# Editing a nanobody against a STAS/SEC14 domain protein

The target was a STAS/SEC14 domain-containing protein from Lacunisphaera limnophila.

Target sequence: MPIRIQLLPEYVHVVWHGELVNQDLEFLSAEMPRIGRQIGRAPNVLHTFEEVTSTSLRFDAMHIHGNRLRSVKVPNSCRIASVCHQPVAFGMARMMQLINQNPALQMQVFTELEPALRWLKDAPATPEKAPAAGQVPA

Starting nanobody, numbered sequentially rather than by an antibody scheme: QVQLQESGGGLVQAGGSLRLSCKASGITLSSYLVTWYRQAPGKERELVALIKSDGSTGTVDSVKGRFTISRDNVQNTVYLEMNNLKPEDTAVYYCNAWDLRTQPDYWGQGTQVTVSS

Modelled complex:
């Protein structure tokens, strides 16, 4: 299994392993709504990539996934943190953050786990947070 | 007032080389994540390469070994050196600067790269 999903009390932990492929995004797109129905809310999410060895994710697949996030309806606002130590993985997470324009899905990218966990556990929707990716200049 | 100015684009034959520059004013690029994106006609914008504030770099697999990103802190400029160019590298290339703490994205205007076969 290229990703493993762990339900924890304060967030859902998505652990990525090995080679990232387009099917991982498809699996995630199917599983997260199911988990939200199971727990009765849209969860906060932590993505970690410590065990990732390579990626063959295509950018068109990332844009398809990002466009789906723009239109998904969730019962509550949630925070989605990605913790990436590898530069290319960091850039891909940043690209997903820029594609996402759904204000209910607050996405942020971190280099270290502790700040990401603090952000997920302090999940108030405050106006001080960074603007959504929809402010990319033409 | 922050400005990013890209330069160095143009028309080049396949197998050729170009060096793109992203010069900043109003911010110190060495404190930012600086990313090159590209967008080909009729396609979505995609990641090409990045340099983090700590100096670490990354390039996507499609350009690995052909493109190199670097930074000149004295000139406040980030470069994308593109070698062995292919027609599929044809795109508008955009420079982006981002910092987690302040979080606005700063964008350049884009520079056209056209690789003829």
């Amino acid at each position: 299994m290229p990703i493993r999903i762990q339900l924890l009390p304060e967030y859902v932990h998505v652990v990525w392993h090995g080679e990232l492929v387009n099917q991982d995004l498809e699996f995630l797109s199917a599983e997260m709504p199911r988990i939200g129905r199971q727990i009765g809310r849209a969860p906060n999410v932590l993505h970690t990539f410590e065990e990732v060895t390579s990626t063959s994710l295509r950018f068109d697949a990332m844009h398809i996934h990002g466009n789906r996030l723009r239109s998904v309806k969730v019962p509550n606002s949630c925070r989605i943190a990605s913790v990436c130590h590898q530069p290319v993985a960091f850039g891909m997470a940043r690209m997903m953050q820029l594609i996402n324009q759904n204000p209910a899905l607050q996405m942020q990218v971190f280099t270290e786990l502790e700040p990401a966990l603090r952000w997920l556990k302090d999940a108030p929707a405050t106006p001080e947070k960074a603007p959504a990716a929809g402010q990319v200049p033409a | 007032q922050v400005q990013l100015q890209e330069s160095g684009g143009g028309l080049v034959q396949a197998g050729g080389s170009l060096r793109l520059s992203c010069k900043a004013s109003g911010i110190t690029l060495s404190s930012y994540l600086v990313t090159w994106y590209r967008q080909a006609p009729g396609k979505e914008r995609e990641l090409v390469a990045l340099i983090k504030s700590d100096g670490s770099t990354g390039t996507v697999d499609s350009v690995k070994g052909r493109f190199t990103i670097s930074r000149d802190n004295v000139q406040n400029t980030v470069y994308l050196e593109m070698n062995n160019l292919k027609p599929e590298d044809t795109a508008v290339y955009y420079c982006n600067a981002w910092d987690l703490r302040t979080q606005p994205d700063y964008w350049g205007q884009g520079t056209q790269v056209t690789v003829s076969s």

All structures and changes in binding described here were computed, not measured in the lab.

## Design 1: W98Y

W98Y, in the nanobody's CDR3 loop, was predicted to weaken binding sharply. The tryptophan had rested against F90 and R94 on a target helix. Tyrosine kept the R94 contact and added a hydrogen bond to target Q97, but lost F90. In this setting, the new polar contact may have been poor compensation for the larger ring's packing. The starting nanobody remained the current lead.

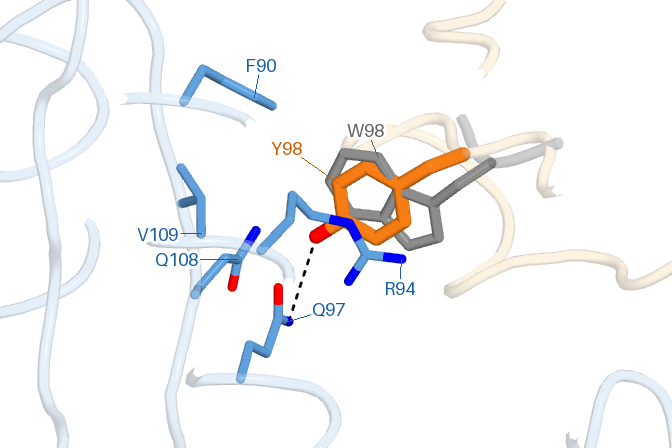
W98Y beside target F90, R94 and Q97, with the old side chain in gray, the new one in orange and target residues in blue. In every panel, a dashed line is a polar contact in that particular model; the description keeps to bonds found in a majority of the models.

## Design 2: S56T+T57S+L100P

With S56T+T57S+L100P, the modelled interface deteriorated badly. In CDR2, S56 and T57 had only grazed target P87, while L100 in CDR3 lay against target Q108. The variant could not be placed reliably on the target, so its contacts could not show which edit was responsible. None was kept.

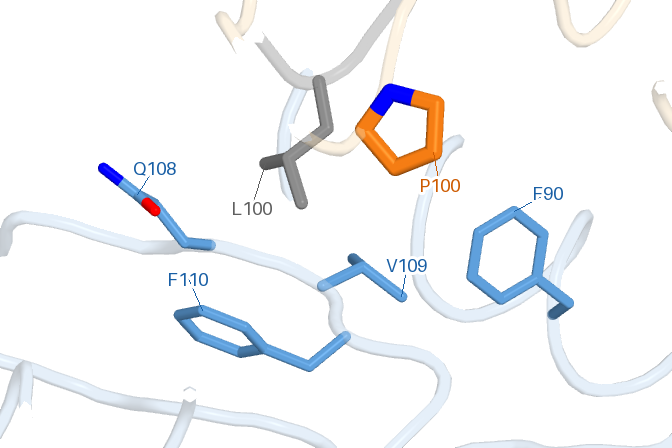
L100P with target F90, Q108, V109 and F110.

## Design 3: S56R+G58L+W98Y

S56R+G58L+W98Y was expected to enhance affinity and became the current lead. Both CDR2 positions had scarcely reached the target before. Now R56 hydrogen-bonded to the backbone of target H85 and leaned on P87, while L58 set a hydrophobic side chain against target F59, P87 and V88. Nearby, binder K52 also gained a hydrogen bond to the H85 backbone.

Y98 made the same trade as in design 1, where it was unfavorable alone. That points to the CDR2 pair as the source of the gain, probably because longer side chains filled unused space.

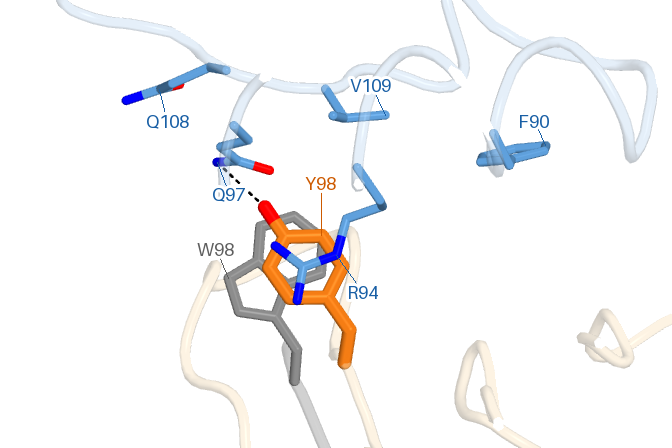
W98Y among target F90, R94, Q97, Q108 and V109.

## Design 4: L33F+Y98E

L33F+Y98E was predicted to be very harmful and was dropped. L33, in CDR1, had touched target F90 and R94, and Y98 had also lain against R94. No dependable pose emerged. Glutamate might seem a natural partner for arginine, but it removed an aromatic surface, and phenylalanine may have crowded position 33. Either edit could have been the cause.

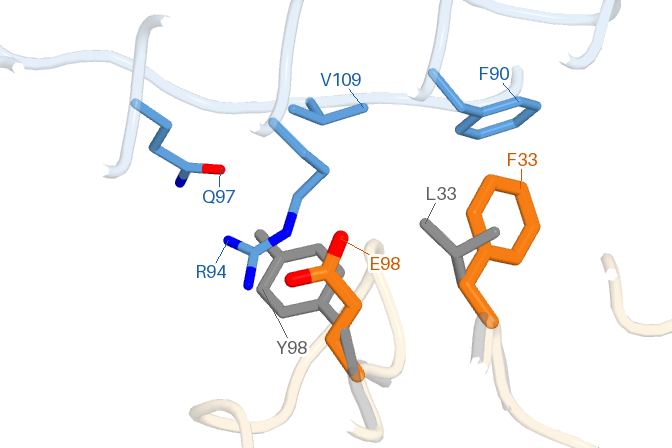
L33F+Y98E laid onto the earlier design's pose, near target F90, R94 and Q97.

## Design 5: K52M+T57L+N96W

The nanobody carrying K52M+T57L+N96W was predicted to bind far more weakly, leaving the current lead unchanged. K52 had hydrogen-bonded to the backbone of target H85, and N96 in CDR3 to target R94, whereas T57 only brushed P87. All three edits put hydrophobic side chains in place of polar ones. Lost hydrogen bonds or added bulk could have mattered, but the new pose was too uncertain to tell.

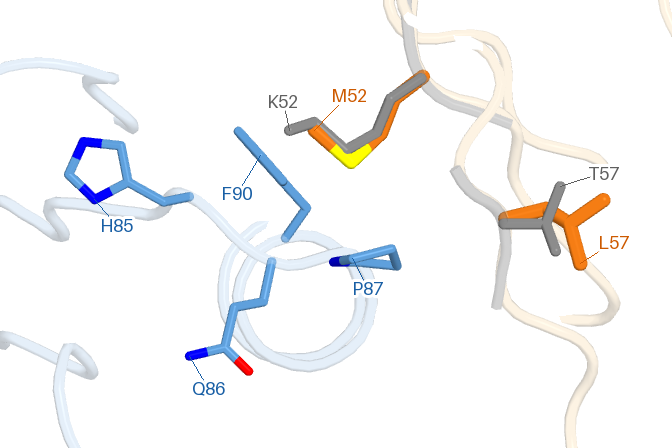
K52M+T57L near target H85, Q86, P87 and F90.

## Design 6: K52W

On its own, K52W was expected to reduce affinity greatly. Tryptophan spread across target C84, H85, Q86, P87, F90 and T111, but gave up lysine's hydrogen bond. Although binder Y98 gained contacts, L33 lost target R94, L50 lost F90 and L58 lost V88. The big ring seems to have won its own contacts by disturbing its neighbors' fit, and it was not kept.

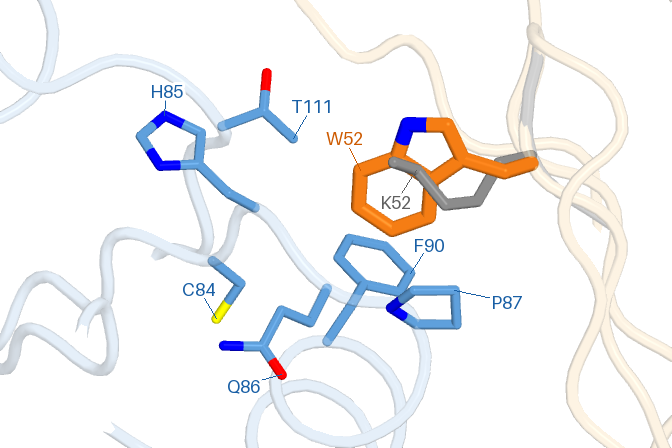
K52W with the old binder laid onto the new pose, showing target C84, H85, Q86, P87, F90 and T111.

## Design 7: L50W+R56L+Y98P

The modelled interface deteriorated severely with L50W+R56L+Y98P, and the design was discarded. L50, in CDR2, had sat against target P87 and F90. The side chains of R56 and Y98 had made hydrogen bonds to target H85 and Q97, which leucine and proline cannot supply. Without a trustworthy pose, those losses and crowding at position 50 were only possible explanations.

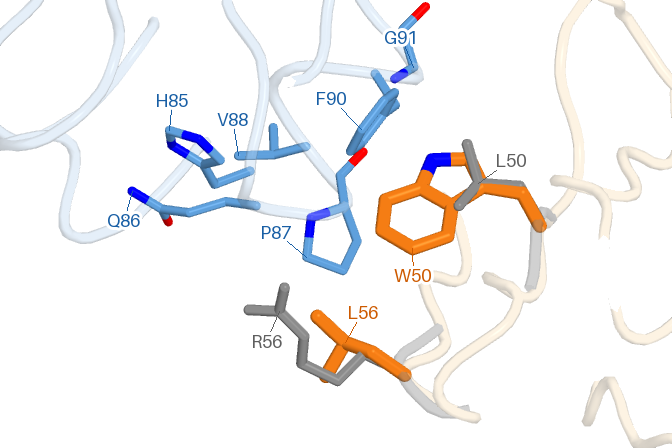
L50W+R56L superimposed on the earlier design's pose, by target H85, P87, V88 and F90.

## Design 8: L33D+L58R

L33D+L58R was predicted to weaken binding substantially and went no further. The leucines had covered largely nonpolar surface: target F90 and R94 for L33, and F59, P87 and V88 for L58. The variant's placement was unresolved, but burying charges against such surfaces is usually costly, because they must shed their surrounding water.

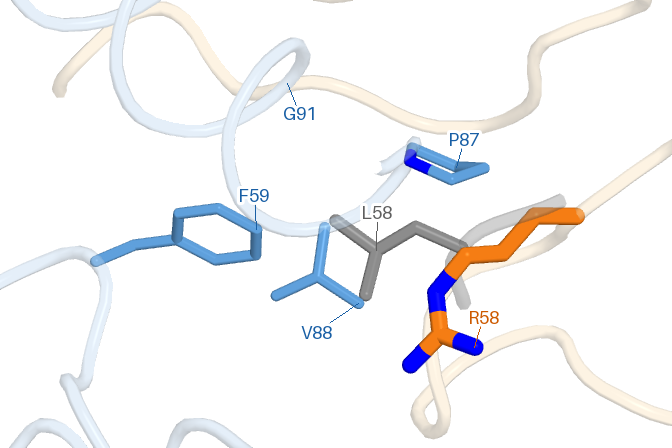
L58R beside target F59, P87, V88 and G91.

## Design 9: R56T+L58I+Y98W

R56T+L58I+Y98W was expected to reduce affinity markedly, so the current lead stood. No reliable pose was found. Threonine may have been too short to reach the target H85 backbone as arginine had, and isoleucine branches differently from the leucine that fitted target F59, P87 and V88. Tryptophan had been preferable at position 98 in the starting nanobody, but its effect here could not be separated from the others.

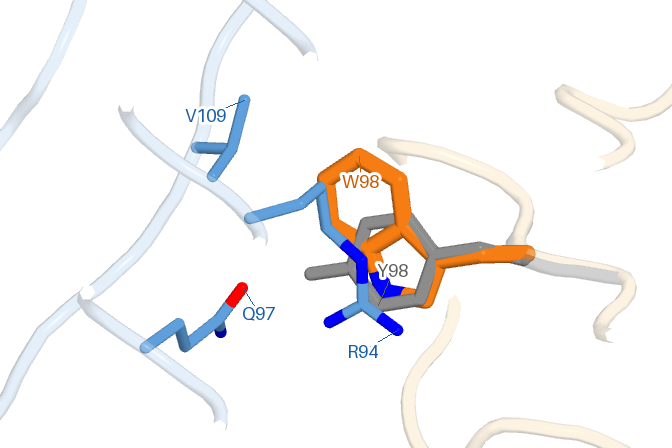
Y98W laid onto the earlier design's pose, with target R94, Q97 and V109.

## Design 10: L50F

The single edit L50F was predicted to be strongly harmful and was rejected. Leucine had nestled against target P87 and F90, whereas the phenylalanine variant had no well-defined placement. Since both side chains are hydrophobic, shape was the likelier problem: a rigid, flat ring may not fit where a branched chain does.

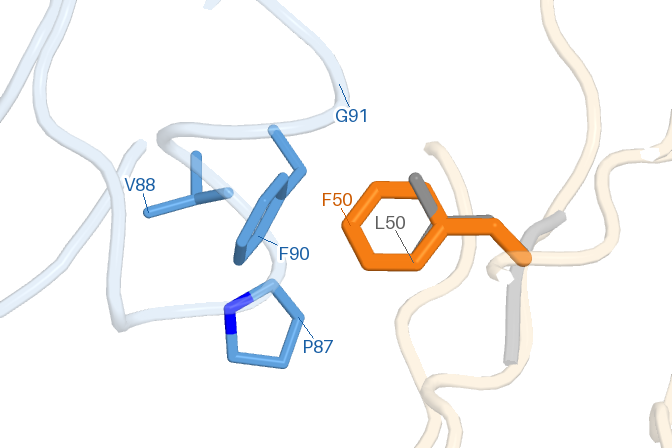
L50F overlaid on the earlier design's pose, next to target P87, V88, F90 and G91.

## Design 11: K52V+L100P

The nanobody with K52V+L100P was predicted to bind more tightly and took over as the current lead. V52 gave up the hydrogen bond to target H85 but stayed against P87 and F90. Where L100 had touched target F90, V109 and T111, proline met F110 and T111. Binder Y98 also lost its bond to target Q97 and settled against V109.

Valine may have suited the nonpolar patch, and proline may have steadied CDR3 beside the target strand, but neither was tested alone. L100P had also appeared in design 2, a reminder that a poor combination does not rule out each of its edits.

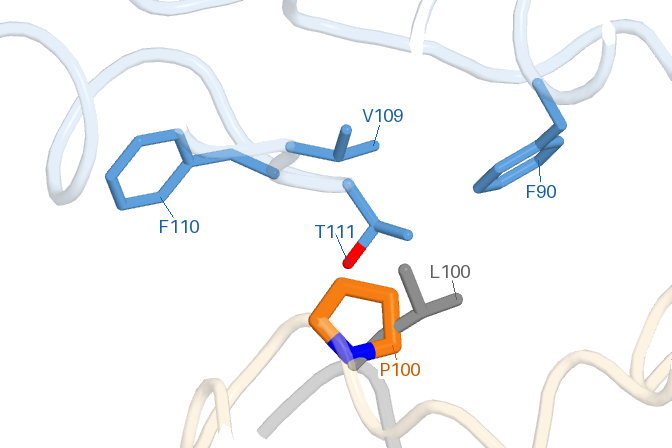
L100P alongside target F90, V109, F110 and T111.

## Design 12: Q103M

Q103M, in CDR3, was predicted to be harmless but offered no clear gain. Glutamine had touched target Q108 and hydrogen-bonded to the V109 backbone. Methionine kept Q108 and exchanged the bond for contact with target F110, apparently an even trade. The current lead retained Q103.

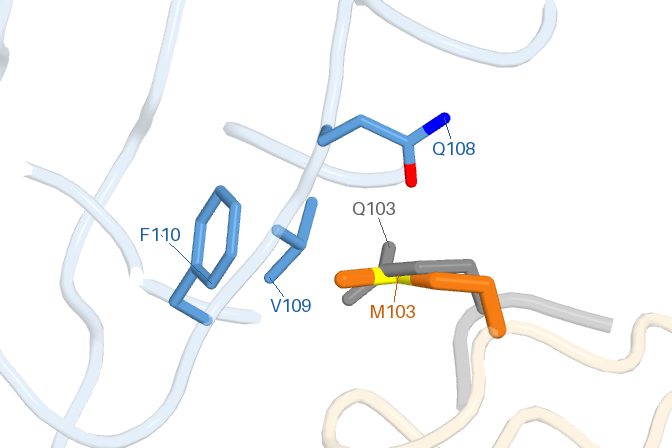
Q103M near target Q108, V109 and F110.

## Design 13: L50S+D105W

A large reduction in affinity was expected from L50S+D105W, and neither edit was adopted. L50 had covered target P87 and F90, while D105 in CDR3 formed a salt bridge with target R94. Serine offers little hydrophobic surface and tryptophan has no negative charge, so both interactions plausibly suffered, though the pose was too doubtful to confirm it.

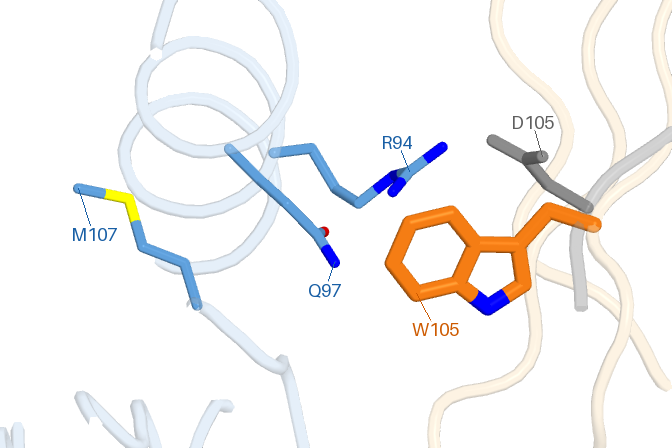
D105W laid onto the earlier design's pose, near target R94, Q97 and M107.

## Design 14: L50T+Y98Q

L50T+Y98Q was predicted to weaken binding considerably and was set aside. In the current lead, Y98 lay against target R94 and V109 and hydrogen-bonded to the V109 backbone. Glutamine can form hydrogen bonds but lacks the ring, and threonine offers target P87 and F90 less nonpolar surface than leucine. Poorer packing was a reasonable guess, with no credible pose to check it against.

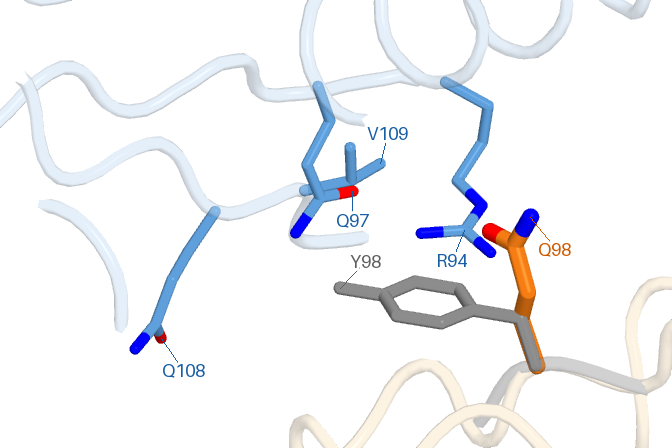
Y98Q superimposed on the earlier design's pose, with target R94, Q97, Q108 and V109.

## Design 15: R56S+Y98W+Q103N

Under R56S+Y98W+Q103N, the modelled interface deteriorated sharply, and the current lead was retained. Each replaced residue had hydrogen-bonded to the target backbone, R56 at H85 and both Y98 and Q103 at V109. The new arrangement was uncertain, but such bonds depend on reach and angle, so even related side chains may have missed them.

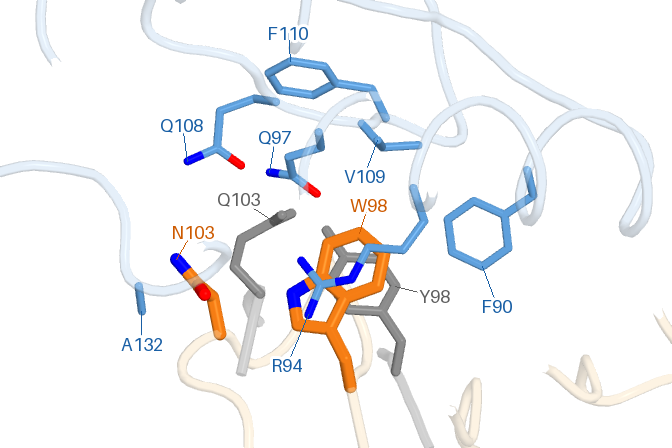
Y98W+Q103N among target F90, R94, Q97, Q108, V109 and F110.

## Design 16: N96E

N96E was predicted to be very harmful, so asparagine stayed. Its hydrogen bond to target R94 became a salt bridge with glutamate, which looks favorable, and the contacts alone did not explain the result. Binder D105 already paired with R94, so perhaps a second, longer acid added more repulsion or crowding than attraction.

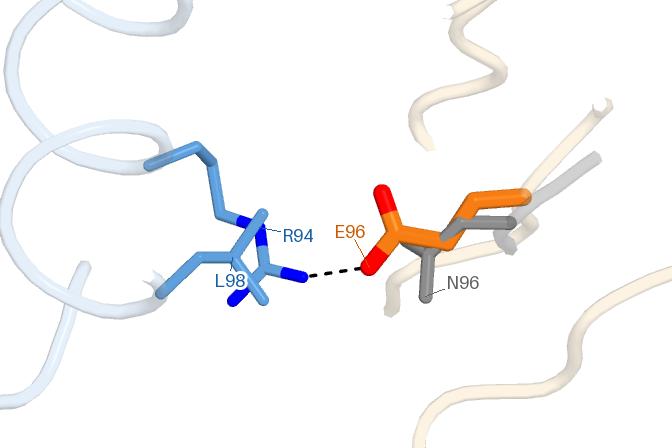
N96E beside target R94 and L98.

## Design 17: P104A

P104A, in CDR3, was predicted to strengthen binding and was carried into the current lead. Neither proline nor alanine made a lasting contact with the target. Elsewhere, binder P100 gained contact with target F90, while L33 lost target R94. The benefit was presumably indirect, with removal of proline's backbone constraint letting the loop settle differently.

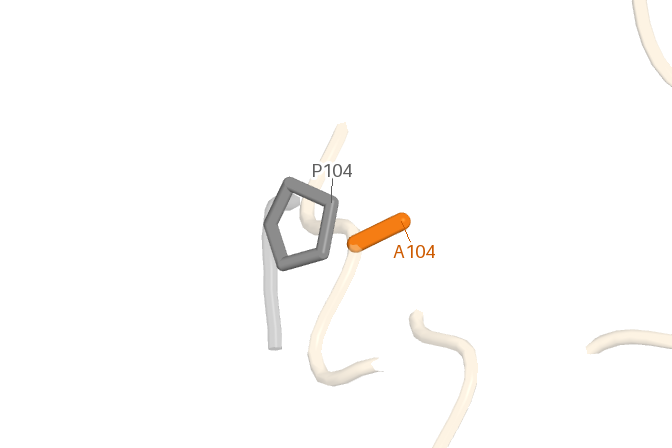
P104A, with no target residue close enough to be drawn.

## Design 18: V52L

V52L was expected to leave affinity about the same. Leucine touched target P87 and F90 just as valine had, suggesting room for a slightly larger aliphatic side chain but no reward for it. The current lead kept valine.

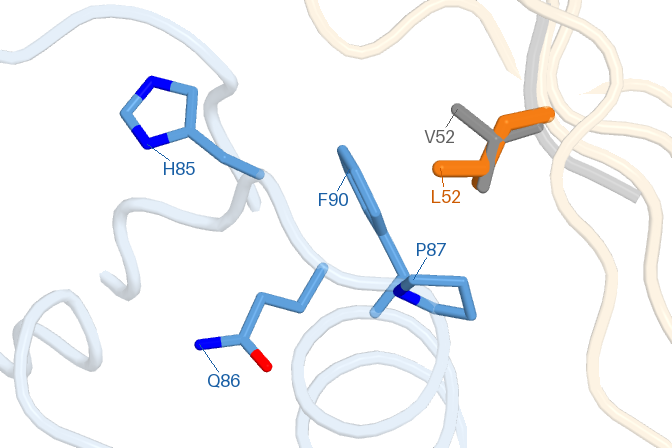
V52L next to target H85, Q86, P87 and F90.

## What this target wants from a binder

The best nanobody overall was design 17, carrying K52V+S56R+G58L+W98Y+L100P+P104A. Its interface was modelled with confidence, and it was predicted to bind far more tightly than the start.

Final sequence: QVQLQESGGGLVQAGGSLRLSCKASGITLSSYLVTWYRQAPGKERELVALIVSDGRTLTVDSVKGRFTISRDNVQNTVYLEMNNLKPEDTAVYYCNAYDPRTQADYWGQGTQVTVSS

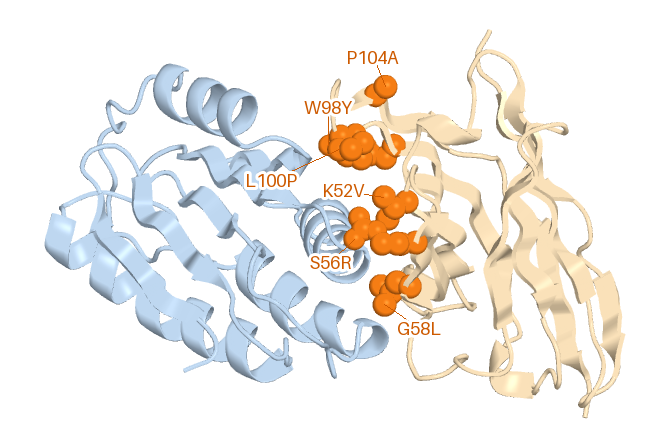
The whole final complex, with the target in pale blue, the binder in pale orange and side chains that differ from the start as orange spheres.

The predictions favor moderately sized aliphatic side chains over target F59, P87 and F90: leucine at binder positions 33, 50 and 58, and valine or leucine at 52. Unedited framework residues extended the interface, with Y37, L47, V60 and W107 together covering target F59, M95 and L98, and E44 and R45 meeting target H63.

Around that patch, the favored design reached the target backbone through R56 at H85 and through Y98 and Q103 at V109, although methionine served about as well at 103. It met target R94 with neutral N96 and acidic D105. In CDR3, it had proline at 100, against target F90, F110 and T111, but alanine at 104.

The predictions argue against phenylalanine at 50, tryptophan at 52 and glutamate at 96, each tested alone. Less directly, they disfavor charges at 33 and 58, small polar residues at 50 and shorter side chains at 56. They also favor judging edits in context: Y98 belonged to the best design despite being predicted to do great harm on its own.